# Reshaping an antibody against a helix-turn-helix protein

The target is a helix-turn-helix protein from Paenibacillaceae, or possibly one domain of it.

Target sequence: MKSWSEKKKELKSIDPKRMNELEAVAQLVNAIHQRRVELGWTQKELAVKVGLHQESIARIENGGSIPRLDTVFKLALALGMKLSLHGMEEAASASVG

Starting antibody Fv, each chain numbered sequentially: VH: QVQLVQSGAEVKKPGASVKVSCKAFGYTFTNYYIHWVRQAPGQGLEWVGWINISNGNTNYAQKFQGRVTMTRDTSISTAYMELSRLRSDDTAVYYCARNYVDDEGKEIWGQGTMVTVSS VL: DIQMTQSPSSVSASVGDRVTIACRASESVYIPLNWYQQRPGKAPQLLIYAADFLQSGVPSRFSGSGSGTDFTLTINSLQPEDFATYYCQQLLRTPSTFGGGTKLEIK

Structure prediction before any mutation:
């Protein structure tokens, strides 16, 4: 699997705004991954609970695709997480909790 | 095969500290969380907290916050739980457990470490 | 904290019986719920996770059901090795909490 560093290098010519967007997505995806691991669930088991293919979970977690927002909500609900947004004065990115 | 082996029983006086070790065998230690659960004699199970072995992040039950510290040493595949300012109601068997991740594993528990706190 | 209430606290049954054990959460847990078996003097062993997934190596006579606040562990055709104490656990929020346990005894 490619690291976040390797993916940044592959995204040559990306402007700073786009890089900030991708870093926020990466943080969100990592939170989903860490929660799944914390619960002790396999990617296949999570996929069954949300009605997705295992390969979709794998691509999302390894950074191979940016998930749609409805997919993020399905994952969050199954994992017992909530999405929240915070103003820039308090936090720099959205969080999953 | 895959197992968690904990340190031996401890007898402590109130006010002391105890550090229980949990050594992992047969799997990639850094891929998993370690949970700590205790059980007072004749009682049910009580969650103490977890440690994410890959990054060292911890999460403790509020009642133990300030008295418990969970650490790990990845070079010897060992997790630790230290409980300070012991009191008699900390007398319990303390278990470590590895959660299940991916195709091959199942949740594995250590054998337990009896910690007795008495004057 | 999410309180987990198990019922009954104990049950007497015979080999071959069907037994159900209930677990009720003080607020919705949805899916992150486990069931454990503990034999006297032994560490707990995971039976069911994510409310209804059977842990590898657990006999198919065990099953879990429920979502939200009400969960059930069912044991079909009890065997001698099933006489133990059973616990539910919610993993939705810190602190993770266990039910008070249900002791299953031979009649």

All structures and outcomes here are inferred from structure prediction, not measured.

## Candidate 1

What happens when the light-chain swap A50G removes a methyl group from CDR-L2?

Result: Computed binding goes down sharply. Ala50 rests against target Trp41, and its backbone hydrogen-bonds to target Lys49. With glycine, the complex cannot be placed reliably, perhaps because the loop loses packing and becomes more flexible.

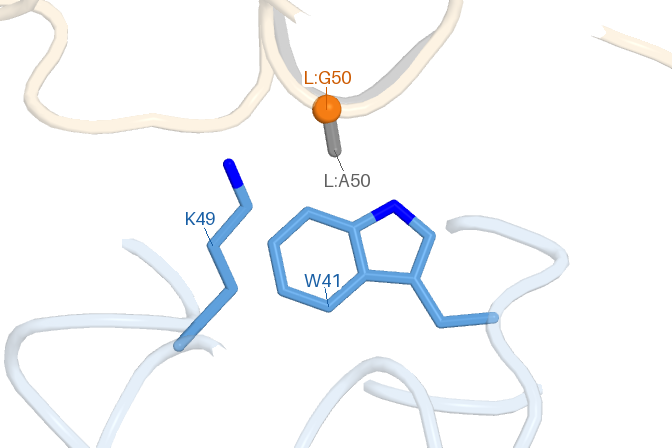
Light-chain A50G beside target Trp41 and Lys49, with the old side chain gray, the new one orange and target residues blue. Each close-up shows one of several predicted models, with close polar atoms joined by dashes; the text goes by what most predictions agree on, which may be fewer bonds.

## Candidate 2

How does light-chain D52Y, trading an acid for an aromatic ring in CDR-L2, fare?

Result: It ranks far lower than the baseline. Asp52 forms a salt bridge with target Lys49, which neutral tyrosine cannot reproduce. That loss is a likely cause, though the variant yields no dependable structure.

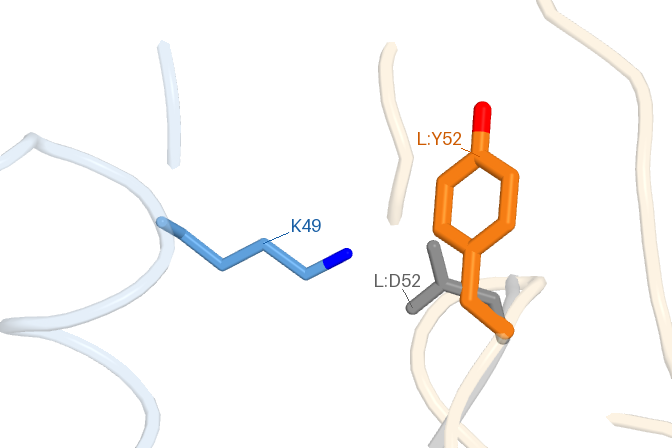
Light-chain D52Y laid onto the earlier design's pose, near target Lys49.

## Candidate 3

What does a positive charge in CDR-H3 do, introduced by heavy-chain N99K?

Result: The swap is predicted to be tolerated, with little change, and the baseline keeps Asn99. Asparagine hydrogen-bonds to the backbone of target Val37 and Glu38 and lies against Gly40, whereas lysine only grazes that stretch. The contacts do not explain why this costs so little.

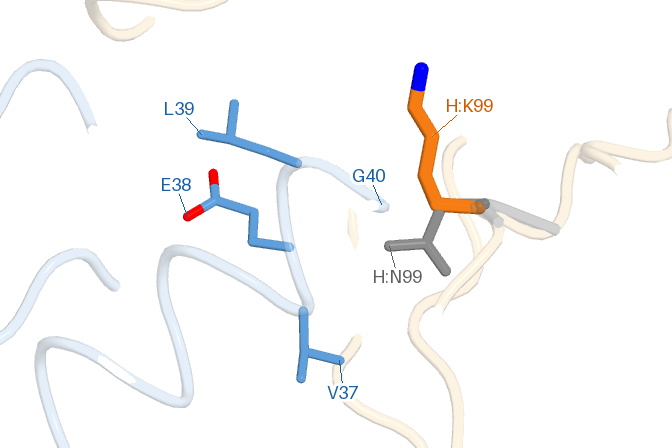
Heavy-chain N99K alongside target Val37, Glu38, Leu39 and Gly40.

## Candidate 4

Suppose we combine heavy-chain Y33F, W50N and V101I, one in each CDR, with light-chain T94H in CDR-L3. What follows?

Result: The candidate ranks higher and becomes the baseline. Target Glu38 gains polar partners: heavy-chain Asn50 preserves the tryptophan's hydrogen bond with less bulk, light-chain His94 adds a bond where threonine had no lasting contact, and the unchanged heavy-chain His35 now bonds to the glutamate's backbone.

Heavy-chain Phe33 still covers target Val37 and Glu38 but gives up the bonds to Gln34. Heavy-chain Ile101 loses valine's packing against target Val37. Better hydrogen bonding around the glutamate may outweigh these losses, but no single swap can be credited.

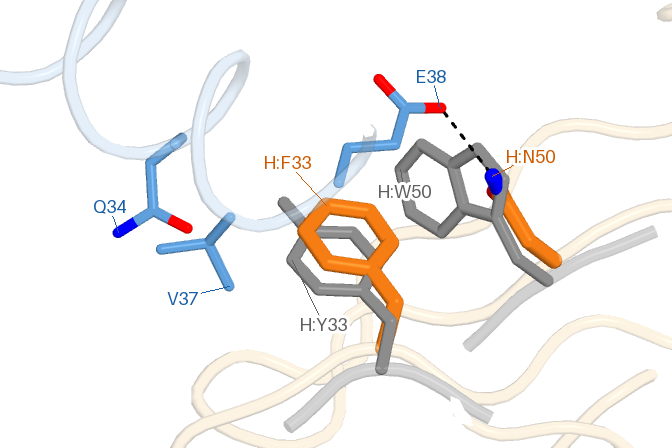
Heavy-chain Y33F and W50N with target Gln34, Val37 and Glu38.

## Candidate 5

What would you expect from two conservative CDR-L2 swaps, light-chain D52N and F53Y?

Result: Together they are predicted to diminish binding. The salt bridge from Asp52 to target Lys49 becomes a hydrogen bond. Tyr53 retains the ring's contact with target Glu45 and Lys49 but loses Val48. Either change could be responsible.

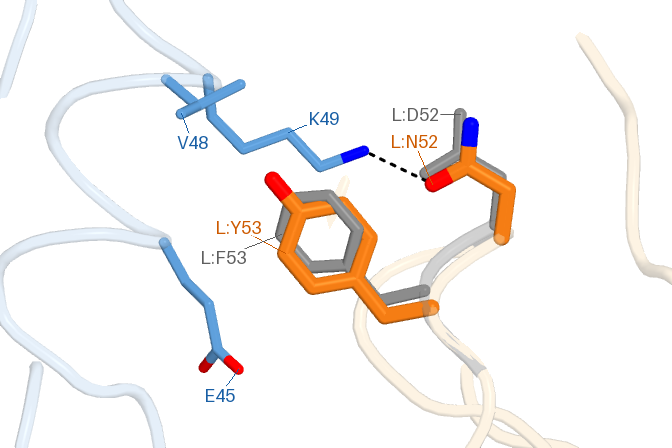
Light-chain F53Y and D52N with target Glu45, Val48 and Lys49.

## Candidate 6

And if light-chain F53D replaces that ring with an acid?

Result: It is predicted to be severely damaging. Phe53 lies across target Glu45, Val48 and Lys49, and with aspartate no trustworthy arrangement emerges. The short acid probably forfeits nonpolar contact with this helix and may repel the glutamate.

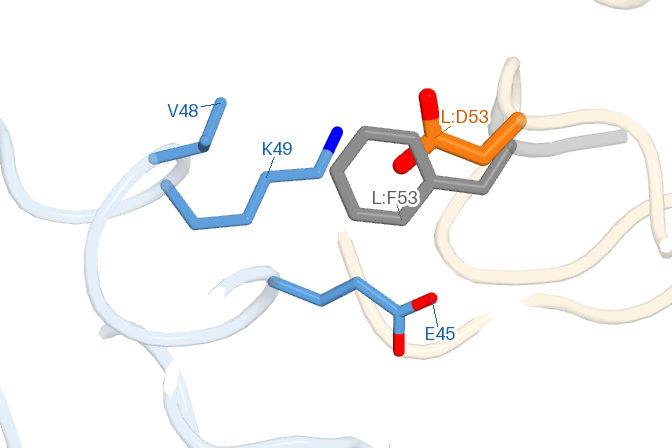
Light-chain F53D laid onto the earlier design's pose, near target Glu45, Val48 and Lys49.

## Candidate 7

What if heavy-chain F33Y and N50W restore the starting residues, while heavy-chain N99Y and light-chain H94Y add tyrosines?

Result: This set ranks much lower. In the baseline, these positions meet target Val37, Glu38 and Gly40. The variant has no reliable placement, so crowding by the larger side chains is only a plausible guess.

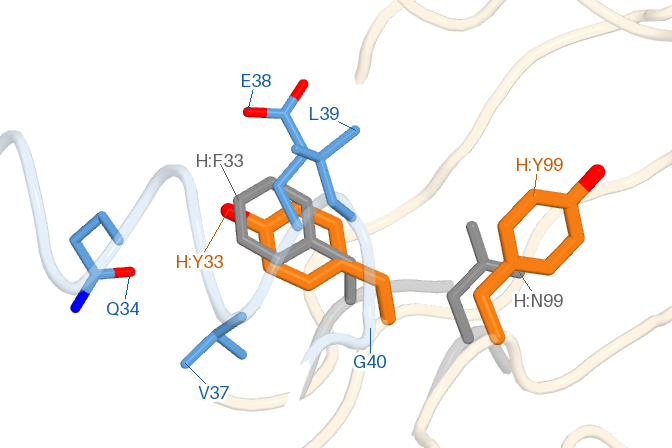
Heavy-chain F33Y and N99Y around target Gln34, Val37, Glu38 and Gly40.

## Candidate 8

How does the interface respond to light-chain P32F in CDR-L1?

Result: Computed binding drops steeply. Pro32 nestles against target Leu39 and Trp41, while the phenylalanine variant finds no convincing fit. The patch is hydrophobic, but a large rigid ring may be the wrong shape for it.

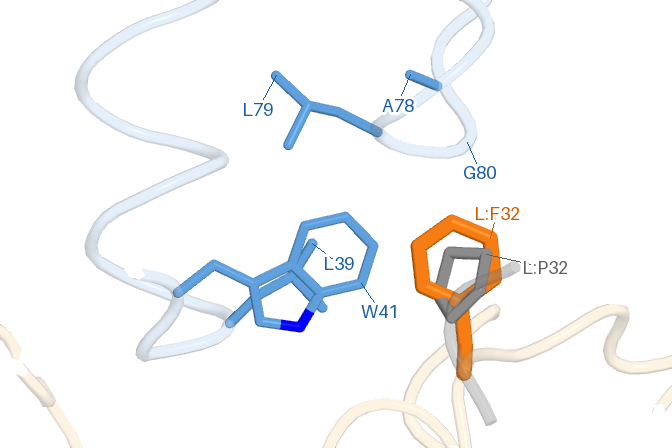
Light-chain P32F among target Leu39, Trp41, Ala78, Leu79 and Gly80.

## Candidate 9

What comes of two polar light-chain swaps, I31D in CDR-L1 and Y49N in the framework?

Result: The pair is predicted to boost binding and is carried forward. Ile31 touched target Trp41, Lys49 and Ala78; aspartate lets go of Ala78 but adds a salt bridge to Lys49. Asn49 keeps tyrosine's hydrogen bond to target Glu45 without the ring's packing, and light-chain Tyr30 leaves target Leu77. The new charge pair may drive the gain, although neither swap is tested alone.

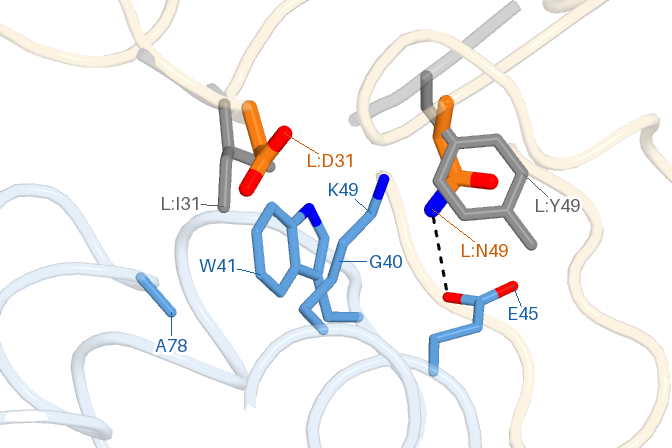
Light-chain I31D and Y49N with target Trp41, Glu45, Lys49 and Ala78.

## Candidate 10

Position 50 grows in both chains, through heavy-chain N50H and light-chain A50V. Which way does the prediction move?

Result: Computed binding goes down. Heavy-chain His50 touches target Glu38 without asparagine's hydrogen bond. Light-chain Val50 contacts target Trp41, Glu45 and Lys49 but loses its backbone bond to the lysine. Bonds from heavy-chain His35 to target Glu38 and from light-chain Leu91 to target Arg35 also vanish, suggesting that added bulk shifts the fit.

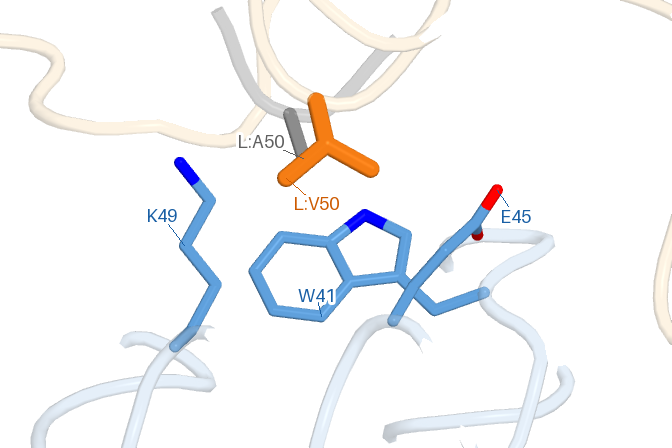
Light-chain A50V beside target Trp41, Glu45 and Lys49.

## Candidate 11

Where do heavy-chain Y32L, N59T and N99S, spread over the three CDRs, land when joined by light-chain D52W?

Result: They rank lower than the baseline. Heavy-chain positions 32 and 59 have little target contact before or after. Ser99 bonds to the backbone of target Val37 instead of Glu38, and heavy-chain Asp102 gains a salt bridge to target Arg36. Light-chain Trp52, however, merely leans on target Lys49, and that missing charge pair is again a suspect.

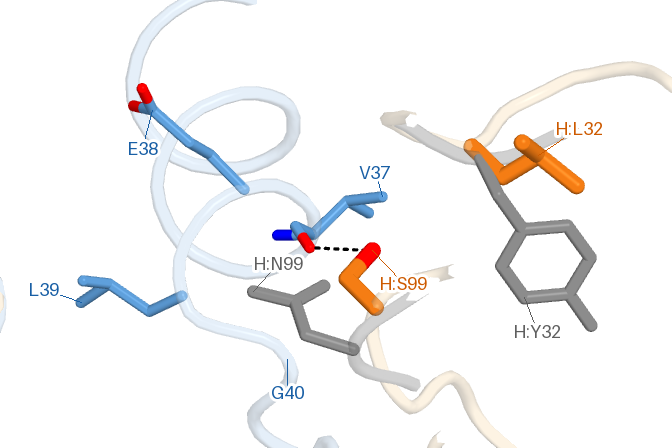
Heavy-chain N99S and Y32L near target Val37, Glu38, Leu39 and Gly40.

## Candidate 12

What about heavy-chain N50V and S54G in CDR-H2, together with light-chain N49S and F53Y?

Result: The combination is predicted to diminish binding greatly. Heavy-chain Val50 cannot supply asparagine's hydrogen bond to target Glu38, and Gly54 loses a faint contact with target Gln34. Light-chain Ser49 still bonds to target Glu45, while Tyr53 slips off target Lys49. Depriving the glutamate at 38 of a polar partner may contribute, but the effects cannot be separated.

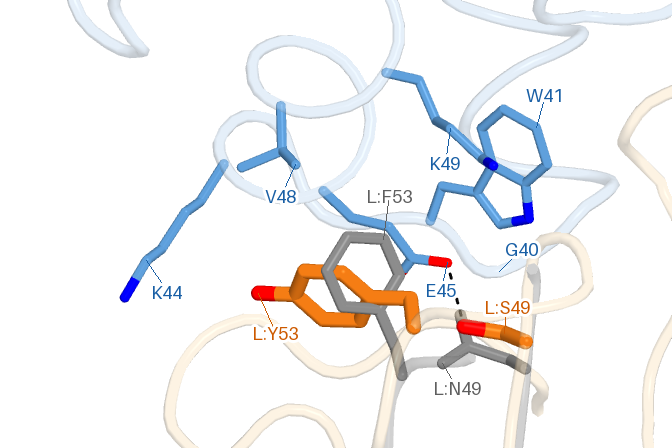
Light-chain F53Y and N49S with target Trp41, Glu45, Val48 and Lys49.

## Candidate 13

How does heavy-chain N99D do alongside light-chain N49F and the CDR-L3 swaps L91F and L92F?

Result: The set is predicted to be damaging. Light-chain Phe91 and Phe92 keep their backbone bonds to target Arg35 and extend their packing to target Glu38 and Leu77, respectively. Yet heavy-chain Asp99 loses the bond to the backbone of target Glu38, and light-chain Phe49 touches target Trp41 and Glu45 without hydrogen bonding. Extra packing apparently fails to compensate.

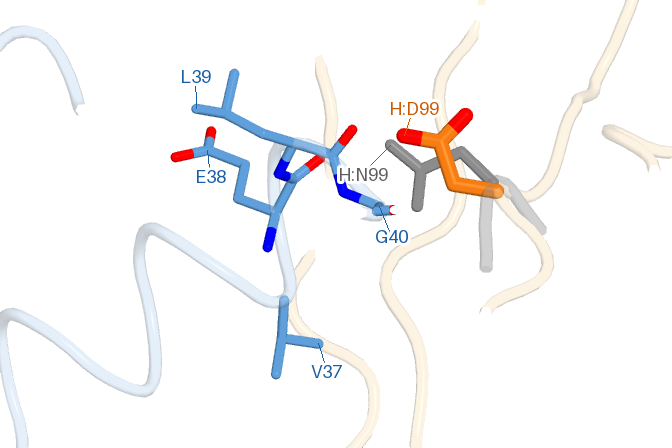
Heavy-chain N99D next to target Val37, Glu38, Leu39 and Gly40.

## Candidate 14

Now take heavy-chain N52G in CDR-H2, N99W and Y100W in CDR-H3, and light-chain N49F. What is your guess?

Result: The candidate ranks far lower. Each replaced asparagine loses its hydrogen bond: heavy-chain 52 to target Gln34, heavy-chain 99 to the backbone of target Glu38, and light-chain 49 to target Glu45. The ring at heavy-chain 100 also moves from target Thr42 to Arg36 and Val37. Lost bonds and a rearranged loop could both matter.

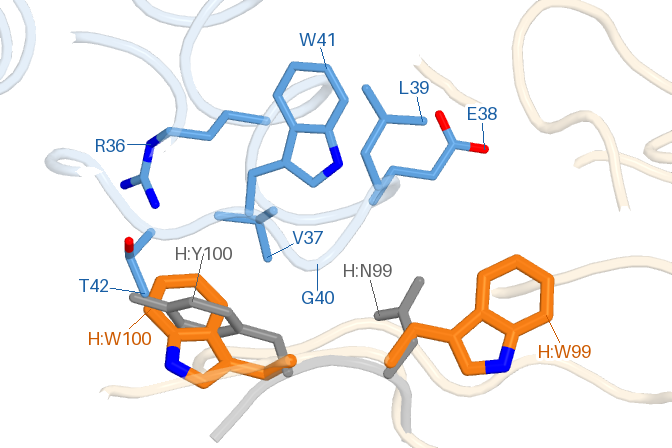
Heavy-chain Y100W and N99W along the target stretch from Arg36 to Thr42.

## Candidate 15

What happens when heavy-chain Y100I alone removes that ring?

Result: Computed binding stays about level, and the baseline retains Tyr100. Tyrosine sits against target Thr42, whereas isoleucine only brushes target Val37, Gly40 and Trp41. A new backbone hydrogen bond from heavy-chain Ile101 to target Arg36 may offset the loss.

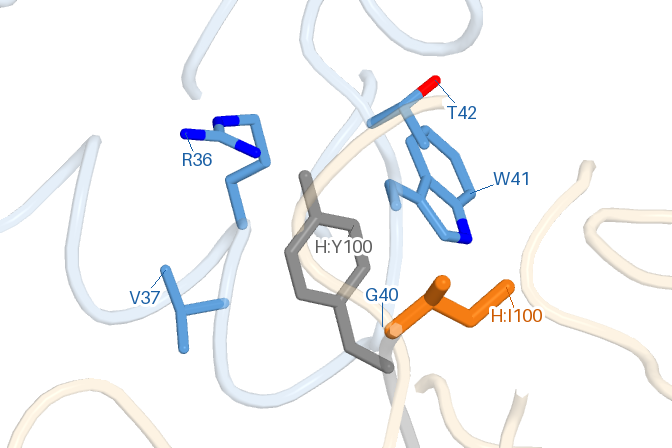
Heavy-chain Y100I near target Arg36, Val37, Gly40, Trp41 and Thr42.

## Candidate 16

How does a branched aliphatic side chain fare in CDR-L1, through light-chain P32I?

Result: The swap is predicted to be advantageous and joins the baseline. Ile32 keeps proline's contacts with target Leu39 and Trp41 and also reaches Leu79, although light-chain Asp31 comes away from target Trp41. Isoleucine seems to fill this hydrophobic patch better than proline without the bulk of phenylalanine, which was tried on an earlier baseline.

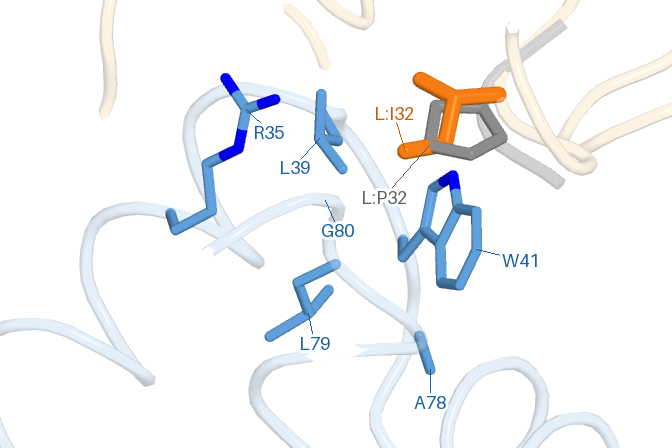
Light-chain P32I among target Arg35, Leu39, Trp41 and Leu79.

## The resulting design

Candidate 16 is the best overall. It carries heavy-chain Y33F, W50N and V101I with light-chain I31D, P32I, Y49N and T94H. It ranks far higher than the start, though its predicted interface is only moderately confident.

Final sequence: VH: QVQLVQSGAEVKKPGASVKVSCKAFGYTFTNYFIHWVRQAPGQGLEWVGNINISNGNTNYAQKFQGRVTMTRDTSISTAYMELSRLRSDDTAVYYCARNYIDDEGKEIWGQGTMVTVSS VL: DIQMTQSPSSVSASVGDRVTIACRASESVYDILNWYQQRPGKAPQLLINAADFLQSGVPSRFSGSGSGTDFTLTINSLQPEDFATYYCQQLLRHPSTFGGGTKLEIK

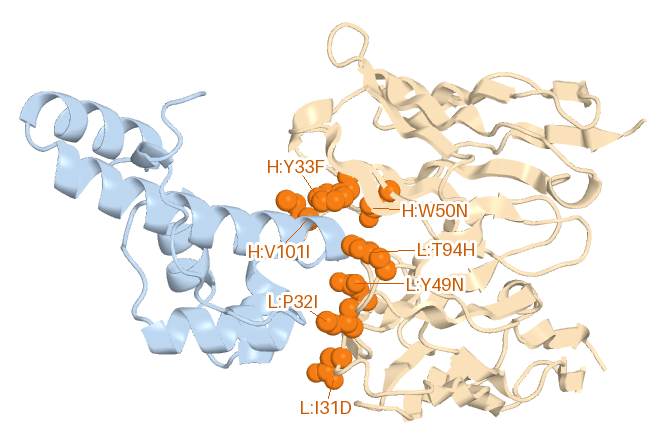
The whole final complex, with the target pale blue, the binder pale orange and side chains that differ from the start as orange spheres.

## What does this target want from a binder?

The predictions favor complementary partners for the target's charged residues. Aspartates at light-chain 31 and 52 pair with target Lys49. Heavy-chain His35 and Asn50 and light-chain His94 hydrogen-bond to target Glu38, while light-chain Asn49 serves target Glu45. The backbone at light-chain 91 and 92 holds target Arg35.

They also favor nonpolar side chains of fitting size: light-chain Ile32 on target Leu39, Trp41 and Leu79, a small light-chain Ala50 against target Trp41, and light-chain Phe53 across the target helix at Val48. Heavy-chain Phe33 covers target Val37.

Heavy-chain 99 and 100 each tolerate the single swap tried, although every combination with an aromatic at 99 ranks far lower. The clearest things to avoid are in the light chain: phenylalanine at 32, glycine at 50, tyrosine at 52 and aspartate at 53. More tentatively, the combined swaps argue against trading the polar partners of target Glu38, Glu45 and Lys49 for extra packing.